Mutational analysis of a nanobody designed against archaeal ribosomal protein S24e

The site addressed on the archaeal 30S ribosomal protein S24e consists largely of β-strands in which hydrophobic side chains lie among charged and amide groups. A binder must displace water from this mixed surface while compensating the polar groups that it buries.

Target sequence: MEIIERKENTLLGRVEIFFALNHANAPTPSLSKMIEMVMKLEPGSKKDLIYIKNVNTRFGMARTNGLALIYESEEDANLEPEYIKSRHEIPEESSAEVSEGGDE

Starting nanobody (VHH, 124 residues): QVQLQESGGGLVQPGGSLRLSCAASGFISDNSLDSWVRQAPGEGREWVSDIGRSSGRTFYADSVKGRFTIARDNVKNTLYLLMDSLKSDDTAVYYCARIDFNGDEDEIGSEEHWGQGTQVTVSS

A model of the two together, with the target as the first chain:
Amino acid sequence: MEIIERKENTLLGRVEIFFALNHANAPTPSLSKMIEMVMKLEPGSKKDLIYIKNVNTRFGMARTNGLALIYESEEDANLEPEYIKSRHEIPEESSAEVSEGGDE
Amino acid sequence: QVQLQESGGGLVQPGGSLRLSCAASGFISDNSLDSWVRQAPGEGREWVSDIGRSSGRTFYADSVKGRFTIARDNVKNTLYLLMDSLKSDDTAVYYCARIDFNGDEDEIGSEEHWGQGTQVTVSS
């Protein structure tokens, strides 16, 4: 993941990252995967305070651009519309089904 | 509407140099990047280089690193690709593109604007 632009927005209590990533021979990364990539680039950021927007995969090239917003607090993150929050609250399907059965 | 027009392609010998230009008309967003993409005959499109509008940060595909340079003149609204040490496998149609971001994730895909392409041929 490459940072195209990084801006600290102290008025809104967030860091704004316009990013690009190459995923040759792979599908567009999931929302959860992009959040993980952002956490590696911004140490100390919290998963629940990161919102990914404007995801665009360039036609036929396996290069994706997007916007990551990293909030300082949940109160600051309340600026996000409810539909955006809902999309970020849903874990990846694989993680949700890992294990309920405590057998053996 | 953004309109993009490439120029500067042509025939060149291996080891030669070319400068591609991409003239843009229309509105320029603060949150955008400019890009070069190429397509060789019978192949898919290959990303070549990006430049961020505000940061001026440049990014290159591994296949062109150290040989190609992307530059932008904001006064003339023109994007450049300076190509040095050209090889036969650089032969392709080269396209410029502009990607406009917005702050709303619900819009799938940022707006993409493409030129019509310019042919670069590297042959001995």

All structures and effects on binding described here come from computational prediction, and none from experiment. Residues are numbered sequentially along each chain, not by an antibody scheme, and belong to the binder unless labelled as the target's. Each mutant is compared with the parent sequence, the best design up to that point, and its mutations are carried forward only where stated.

Mutant 1. With N31F, F101L and S110E applied, predicted binding to the target is enhanced. The starting design has no reliable placement, whereas F31 in CDR1 now rests on target E5, E16, F18 and L67, and L101 in CDR3 on target F18, N54 and L67. E110 makes no persistent contact. Covering the same hydrophobic patch from both loops plausibly anchors the binder, although no mutation is tested alone. All three are carried forward.

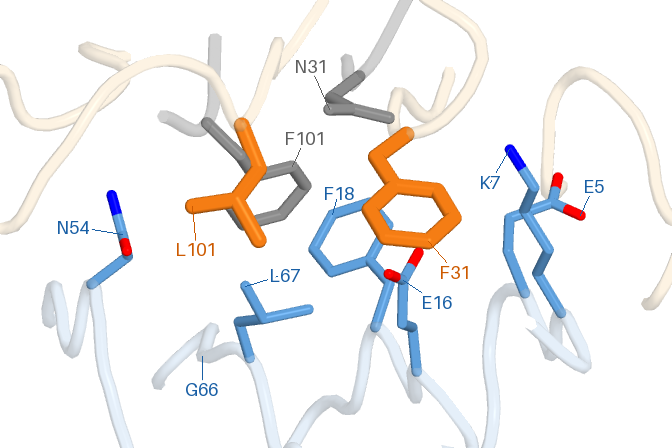
F101L and N31F near target E5, E16, F18, N54 and L67, with old side chains in gray, new ones in orange and target residues in blue. Here and below, any dashes link polar atoms that lie close in one sampled model; the text goes by what most predictions agree on, which may be fewer bonds.

Mutant 2. The S54G, I108V and G109A form is predicted to perform on a par with the parent sequence. Position 54 in CDR2 keeps its backbone hydrogen bond to target E5, which needs no side chain. In CDR3, positions 108 and 109 give up only marginal contacts with target N54 and N56, and E105 leaves target Y83.

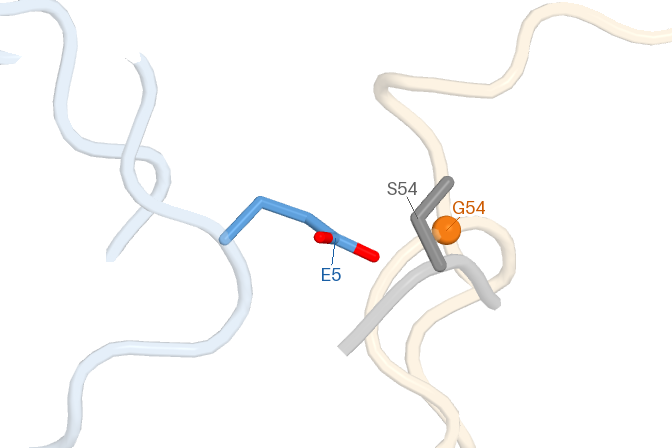
S54G beside target E5.

Mutant 3. The F31S and L33R variant is expected to show weaker binding than the parent sequence. In the parent, these CDR1 residues share target F18, with L33 also reaching target I4; the mutant cannot be placed with confidence. A small hydroxyl group and a charged side chain are presumably poor substitutes on this nonpolar surface.

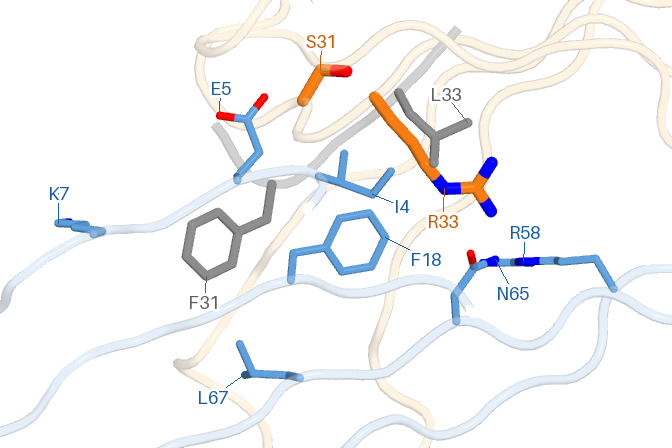
L33R and F31S with target I4, E5, F18 and L67.

Mutant 4. After E105G and G109T, the binder is predicted to bind more tightly. Position 105 in CDR3 exchanges packing against target Y83 for a backbone hydrogen bond to target R14, while T109 only grazes target N54. Nearby, I108 gains a backbone hydrogen bond to target N54 and contact with target L67, suggesting that the loop settles closer to the strands. Both mutations are kept.

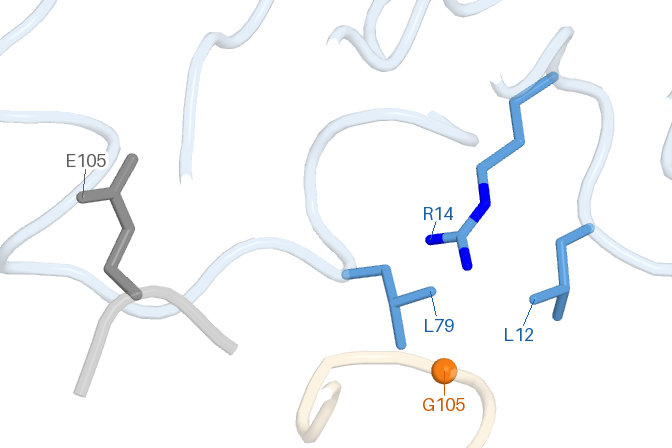
E105G near target L12, R14 and L79, with the old binder superimposed on the new pose.

Mutant 5. For S54R, D106G and I108T, modelled binding stays where it was. R54 and T108 preserve their backbone hydrogen bonds, but position 106 loses its packing on target L79 and P81, position 108 leaves target L67, and G105 releases target R14. A new salt bridge from D30 to target K7 may offset these losses.

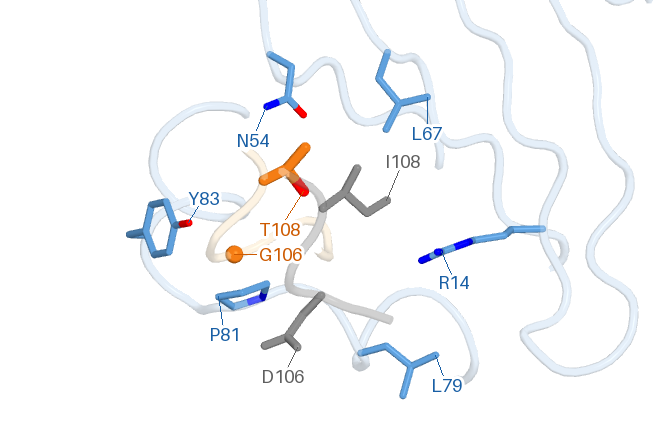
I108T and D106G with target N54, L67, L79, P81 and Y83.

Mutant 6. The computed affinity of the S54K, R57Q, G105Y and I108L variant stays level with that of the parent sequence. K54 still bonds through its backbone to target E5, whereas Q57 loses the arginine's hold on target I3. Y105 trades the bond to target R14 for packing on target L12, and L108 leaves target L67. Contacts gained between D30 and target K7 and between L101 and target N54 may restore the balance.

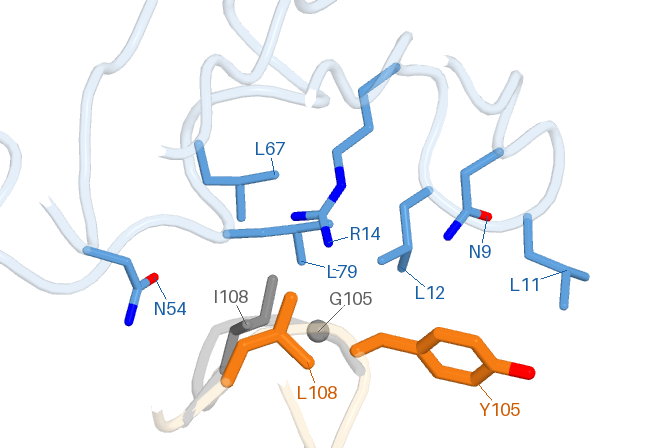
G105Y and I108L with target L12, R14, N54 and L67.

Mutant 7. With G52A, R53M and L101H applied, predicted binding is reduced. In CDR2, A52 sits closer to target I4 and E5, but M53 loses the backbone bond to target E5. H101 retains target F18 and loses target L67, perhaps because a polar imidazole suits this patch less well than leucine. F31 also parts from target E16, and G105 from target R14.

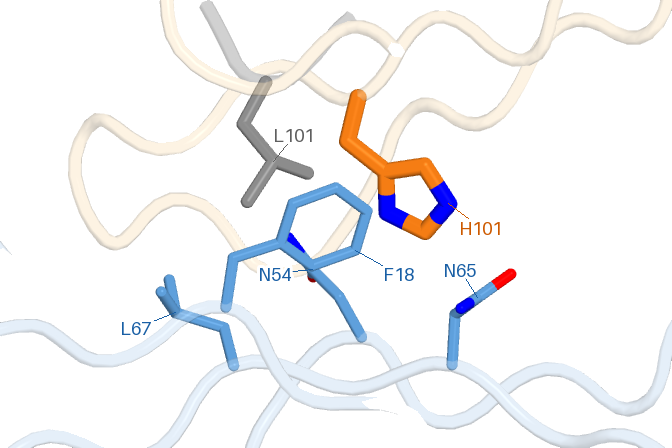
L101H with target F18, N54, N65 and L67.

Mutant 8. The L101Y and I108T form performs worse than the parent sequence in the prediction. Y101 lies against target F18 and N54 and hydrogen bonds to the backbone of target N65, but neither mutated residue still covers target L67. The backbone bonds from position 108 to target N54 and from G105 to target R14 also disappear, which suggests a less well seated CDR3.

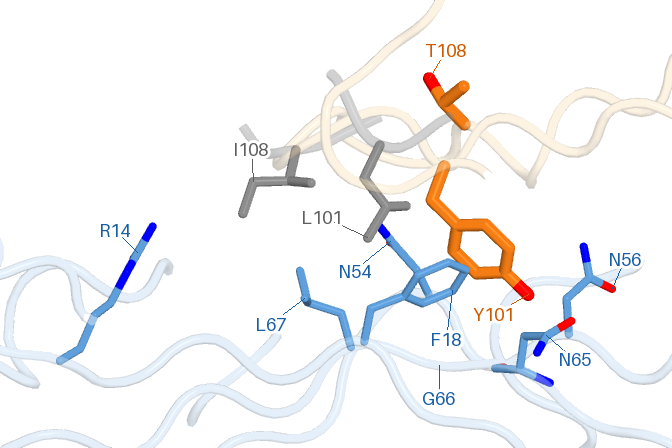
L101Y and I108T with target F18, N54, N65 and L67.

Mutant 9. The S54R, G103I and E107H variant is expected to show stronger binding than the parent sequence. I103 reaches target L67, where glycine had no lasting contact, while R54 keeps the existing backbone bond and H107 stays clear of the target. At target N54, I108 switches from hydrogen bonding to packing and E110 gains a hydrogen bond. Added hydrophobic burial is a plausible cause, though it is not isolated. All three mutations are retained.

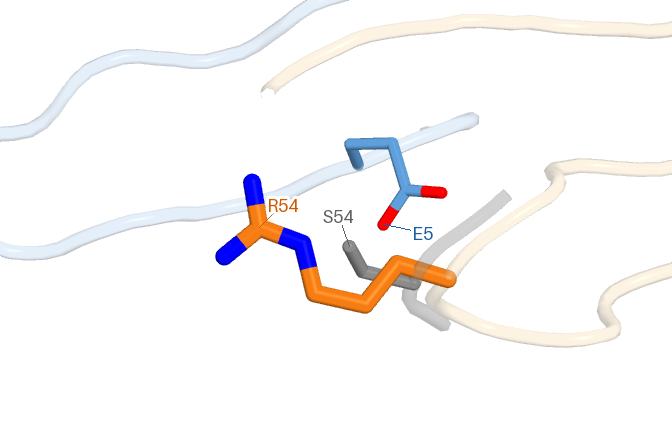
S54R beside target E5.

Mutant 10. After R57K and I108W, the binder is predicted to bind more loosely. K57 keeps the hydrogen bond to the backbone of target I3 but no longer packs there. W108 stays on target K53 and N54 and hydrogen bonds to the latter, yet both it and F31 lose target L67. The bulky indole may fit poorly beside the hydrophobic patch.

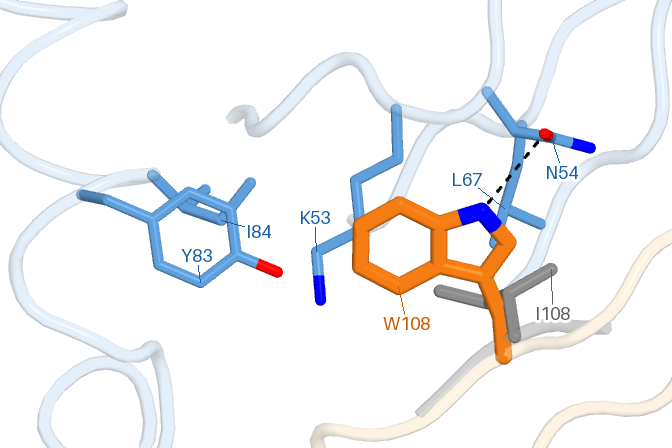
I108W with target K53, N54 and L67.

Mutant 11. For R53V and L101Y, modelled binding improves. V53 preserves the backbone bond to target E5, and D30 gains a salt bridge to target K7. Whereas L101 had come to touch only target F18, Y101 also spans target N54, G66 and L67 and hydrogen bonds to the backbone of target N54 and N65. Tyrosine thus offers both a broad ring and a polar tip. The contrast with mutant 8 may reflect its surroundings, which here include V53, I103 and I108. Both mutations enter the parent sequence.

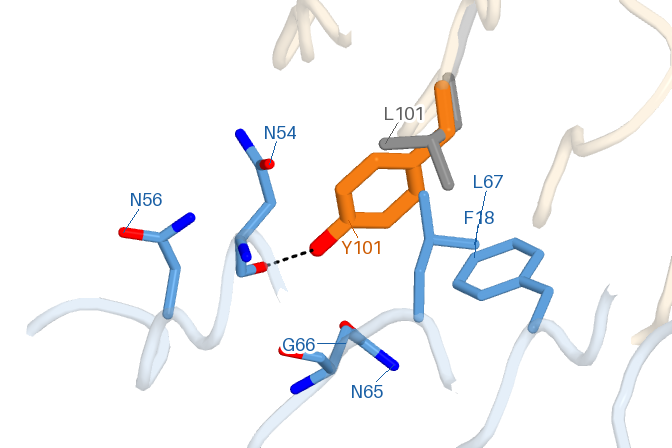
L101Y with target F18, N54, N65, G66 and L67.

Mutant 12. The computed affinity of the V53A, S55K and D106W variant sinks far below that of the parent sequence. A53 keeps its backbone bond, but K55 loses the serine's hydrogen bonds to target I4 and E5, possibly loosening CDR2. W106 extends the aspartate's contacts to target L12, Y71, L79 and E80, so more contact alone does not ensure a better design.

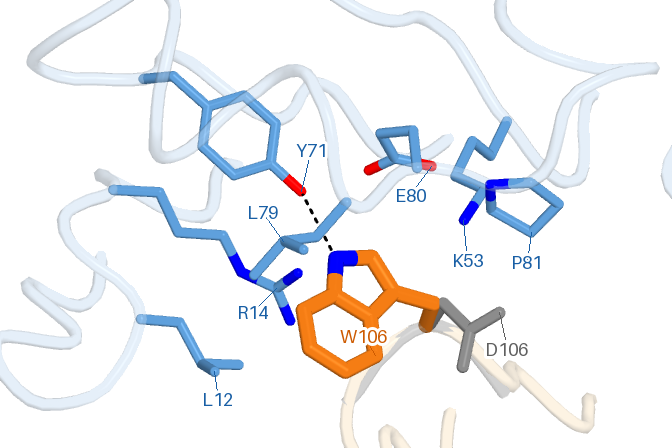
D106W with target L12, K53, Y71, L79, E80 and P81.

Mutant 13. With F31S, S32L, D50Y and F59H applied, predicted binding is greatly reduced, and no dependable pose remains. The mutations remove the F31 ring from target F18, abolish the charge that pairs D50 with target R58 and R63, and replace the F59 that lay on target E2. S32 had made only slight contact. F31S recurs from mutant 3, which implicates it without isolating it.

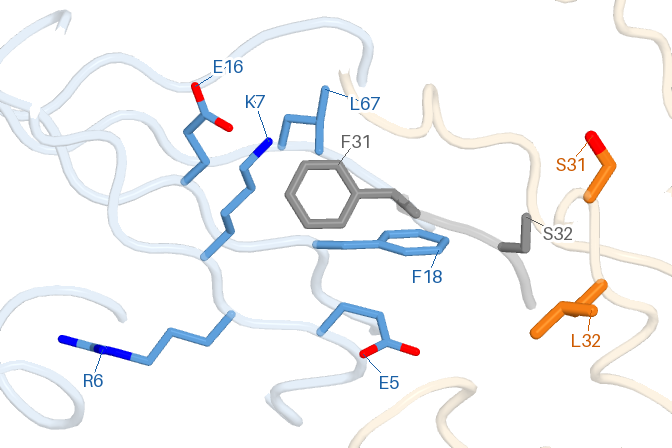
F31S and S32L near target E5, K7, E16 and F18, with the mutant superimposed on the earlier pose.

Mutant 14. The S29A, R57A, D106G and I108T form is predicted to perform better than the parent sequence. T108 keeps contact with target K53 and L67 and adds backbone and side-chain hydrogen bonds to target N54, as suits a branched residue bearing a hydroxyl. G106 leaves target P81 but holds its backbone bond to target K53. A29 makes no steady contact, A57 largely releases target I3, and V53 and R54 lose their bonds to target E5, while E112 gains a salt bridge to target R58. Since D106G and I108T also occur in mutant 5, any benefit from them probably depends on context. All four are carried forward.

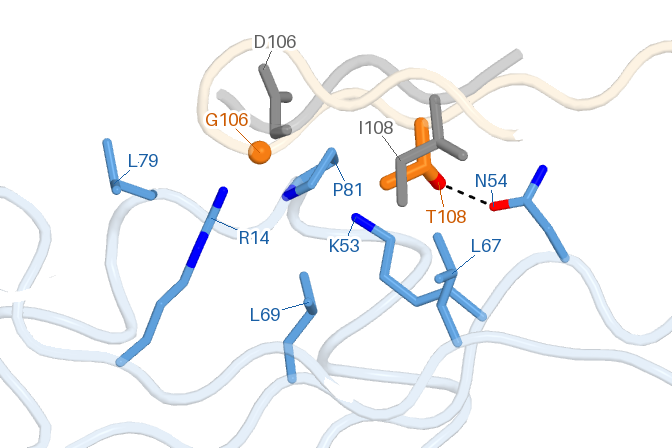
I108T and D106G with target K53, N54, L67 and P81.

Mutant 15. The H107E and E110P variant is expected to show much weaker binding than the parent sequence. Position 107 remains peripheral, while P110 touches target N54 without the glutamate's hydrogen bond. G105 also loses target R14 and T108 loses target K53, so proline's constrained backbone or the relocated charge may disturb CDR3 more widely.

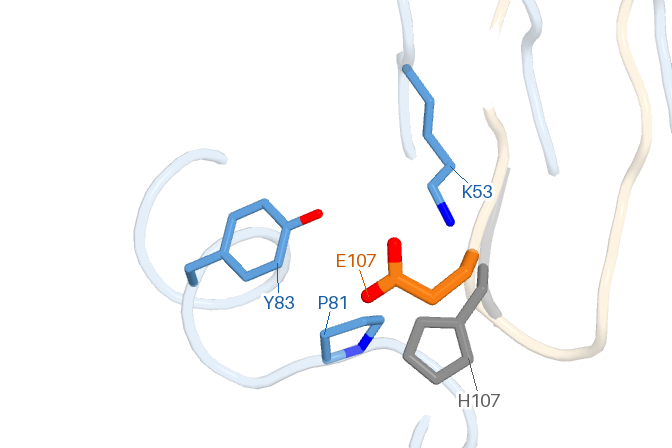
H107E with target K53, P81 and Y83.

Mutant 16. After L33Q and S55F, the binder is predicted to bind as before. Q33 preserves packing on target I4 and F18 and adds a hydrogen bond to target N65, while F55 loses the bond to target I4. New backbone bonds from S32, V53 and R54 to target E5 appear to balance bonds lost by D30, Y101 and T108.

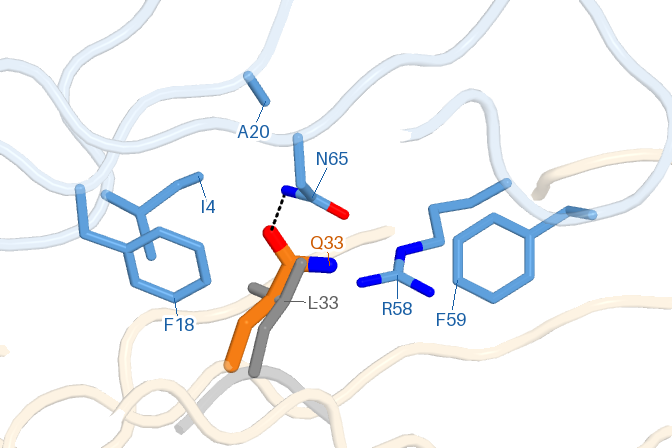
L33Q with target I4, F18 and N65.

Mutant 17. For L33V, I103L and G105S, modelled binding is essentially unchanged. V33 still meets target I4 and F18, L103 still meets target E16 and L67, and S105 keeps the backbone bond to target R14. These conservative replacements seem to do the same work, although framework V37 loses contact with target F59.

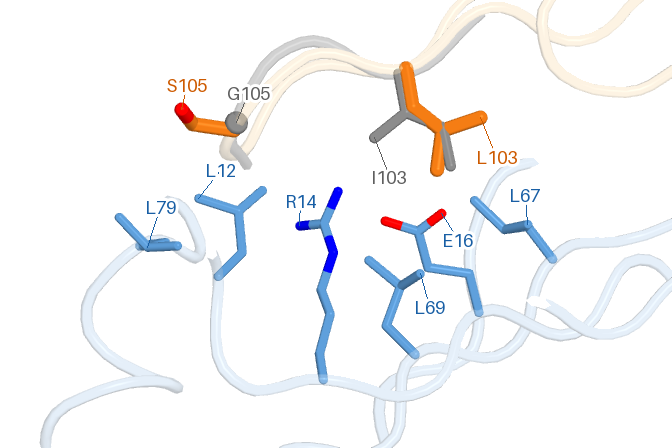
I103L and G105S with target R14, E16 and L67.

Mutant 18. The computed affinity of the G52M, G106K and E110D variant falls far below that of the parent sequence, and its placement becomes uncertain. In the parent, G52 lies near target I4, G106 bonds to target K53 and E110 to target N54. Methionine may crowd the strand, lysine may repel target K53, and aspartate may be too short, but these possibilities cannot be separated.

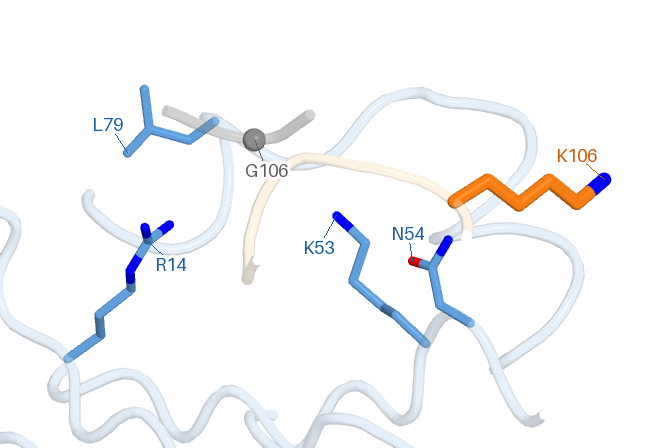
G106K near target R14, K53, N54 and L79, with the mutant superimposed on the earlier pose.

Mutant 19. With L33Y, F59Y and G105E applied, predicted binding is sharply reduced. Both tyrosines keep the earlier packing and add hydrogen bonds, Y33 to target N65 and Y59 to the backbone of target I3, and E105 still bonds to target R14. Y101 loses its bond to target N65 and D30 its bond to target K7, but others form, and the contacts do not explain so large a decline.

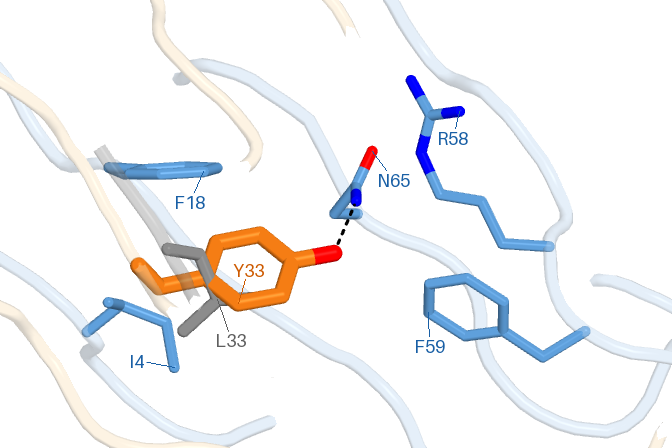
L33Y with target I4, F18 and N65.

The best design overall is mutant 14, which is predicted to bind far better than the starting nanobody, with moderate confidence in its interface. It carries S29A, N31F, R53V, S54R, R57A, F101Y, G103I, E105G, D106G, E107H, I108T, G109T and S110E.

Final sequence: QVQLQESGGGLVQPGGSLRLSCAASGFIADFSLDSWVRQAPGEGREWVSDIGVRSGATFYADSVKGRFTIARDNVKNTLYLLMDSLKSDDTAVYYCARIDYNIDGGHTTEEEHWGQGTQVTVSS

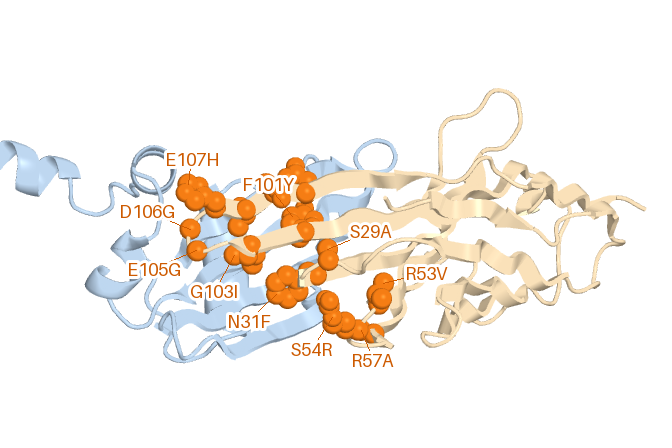
The final complex, with the target in pale blue, the binder in pale orange and side chains that differ from the start as orange spheres.

The predictions favor a binder that covers target F18 and L67 from both CDR1 and CDR3. This means an aromatic ring at 31, a medium-sized uncharged side chain at 33, an aliphatic one at 103 and, given suitable neighbours, a tyrosine at 101 that also bonds to the target backbone. Polar contacts surround this core: T108 and E110 engage target N54, glycines at 105 and 106 offer their backbones to target R14 and K53, and acidic D50 and E112 pair with target R63 and R58. Framework V37, W47 and W114 supply nonpolar cover for target F59, while position 54 tolerates varied side chains.

The predictions disfavor designs with serine at 31, arginine or tyrosine at 33, a residue larger than glycine at 52, tryptophan or lysine at 106, tryptophan at 108, or replacement of D50 or E110. Each of these changes appears only alongside others, so they are cautions and not individually established effects.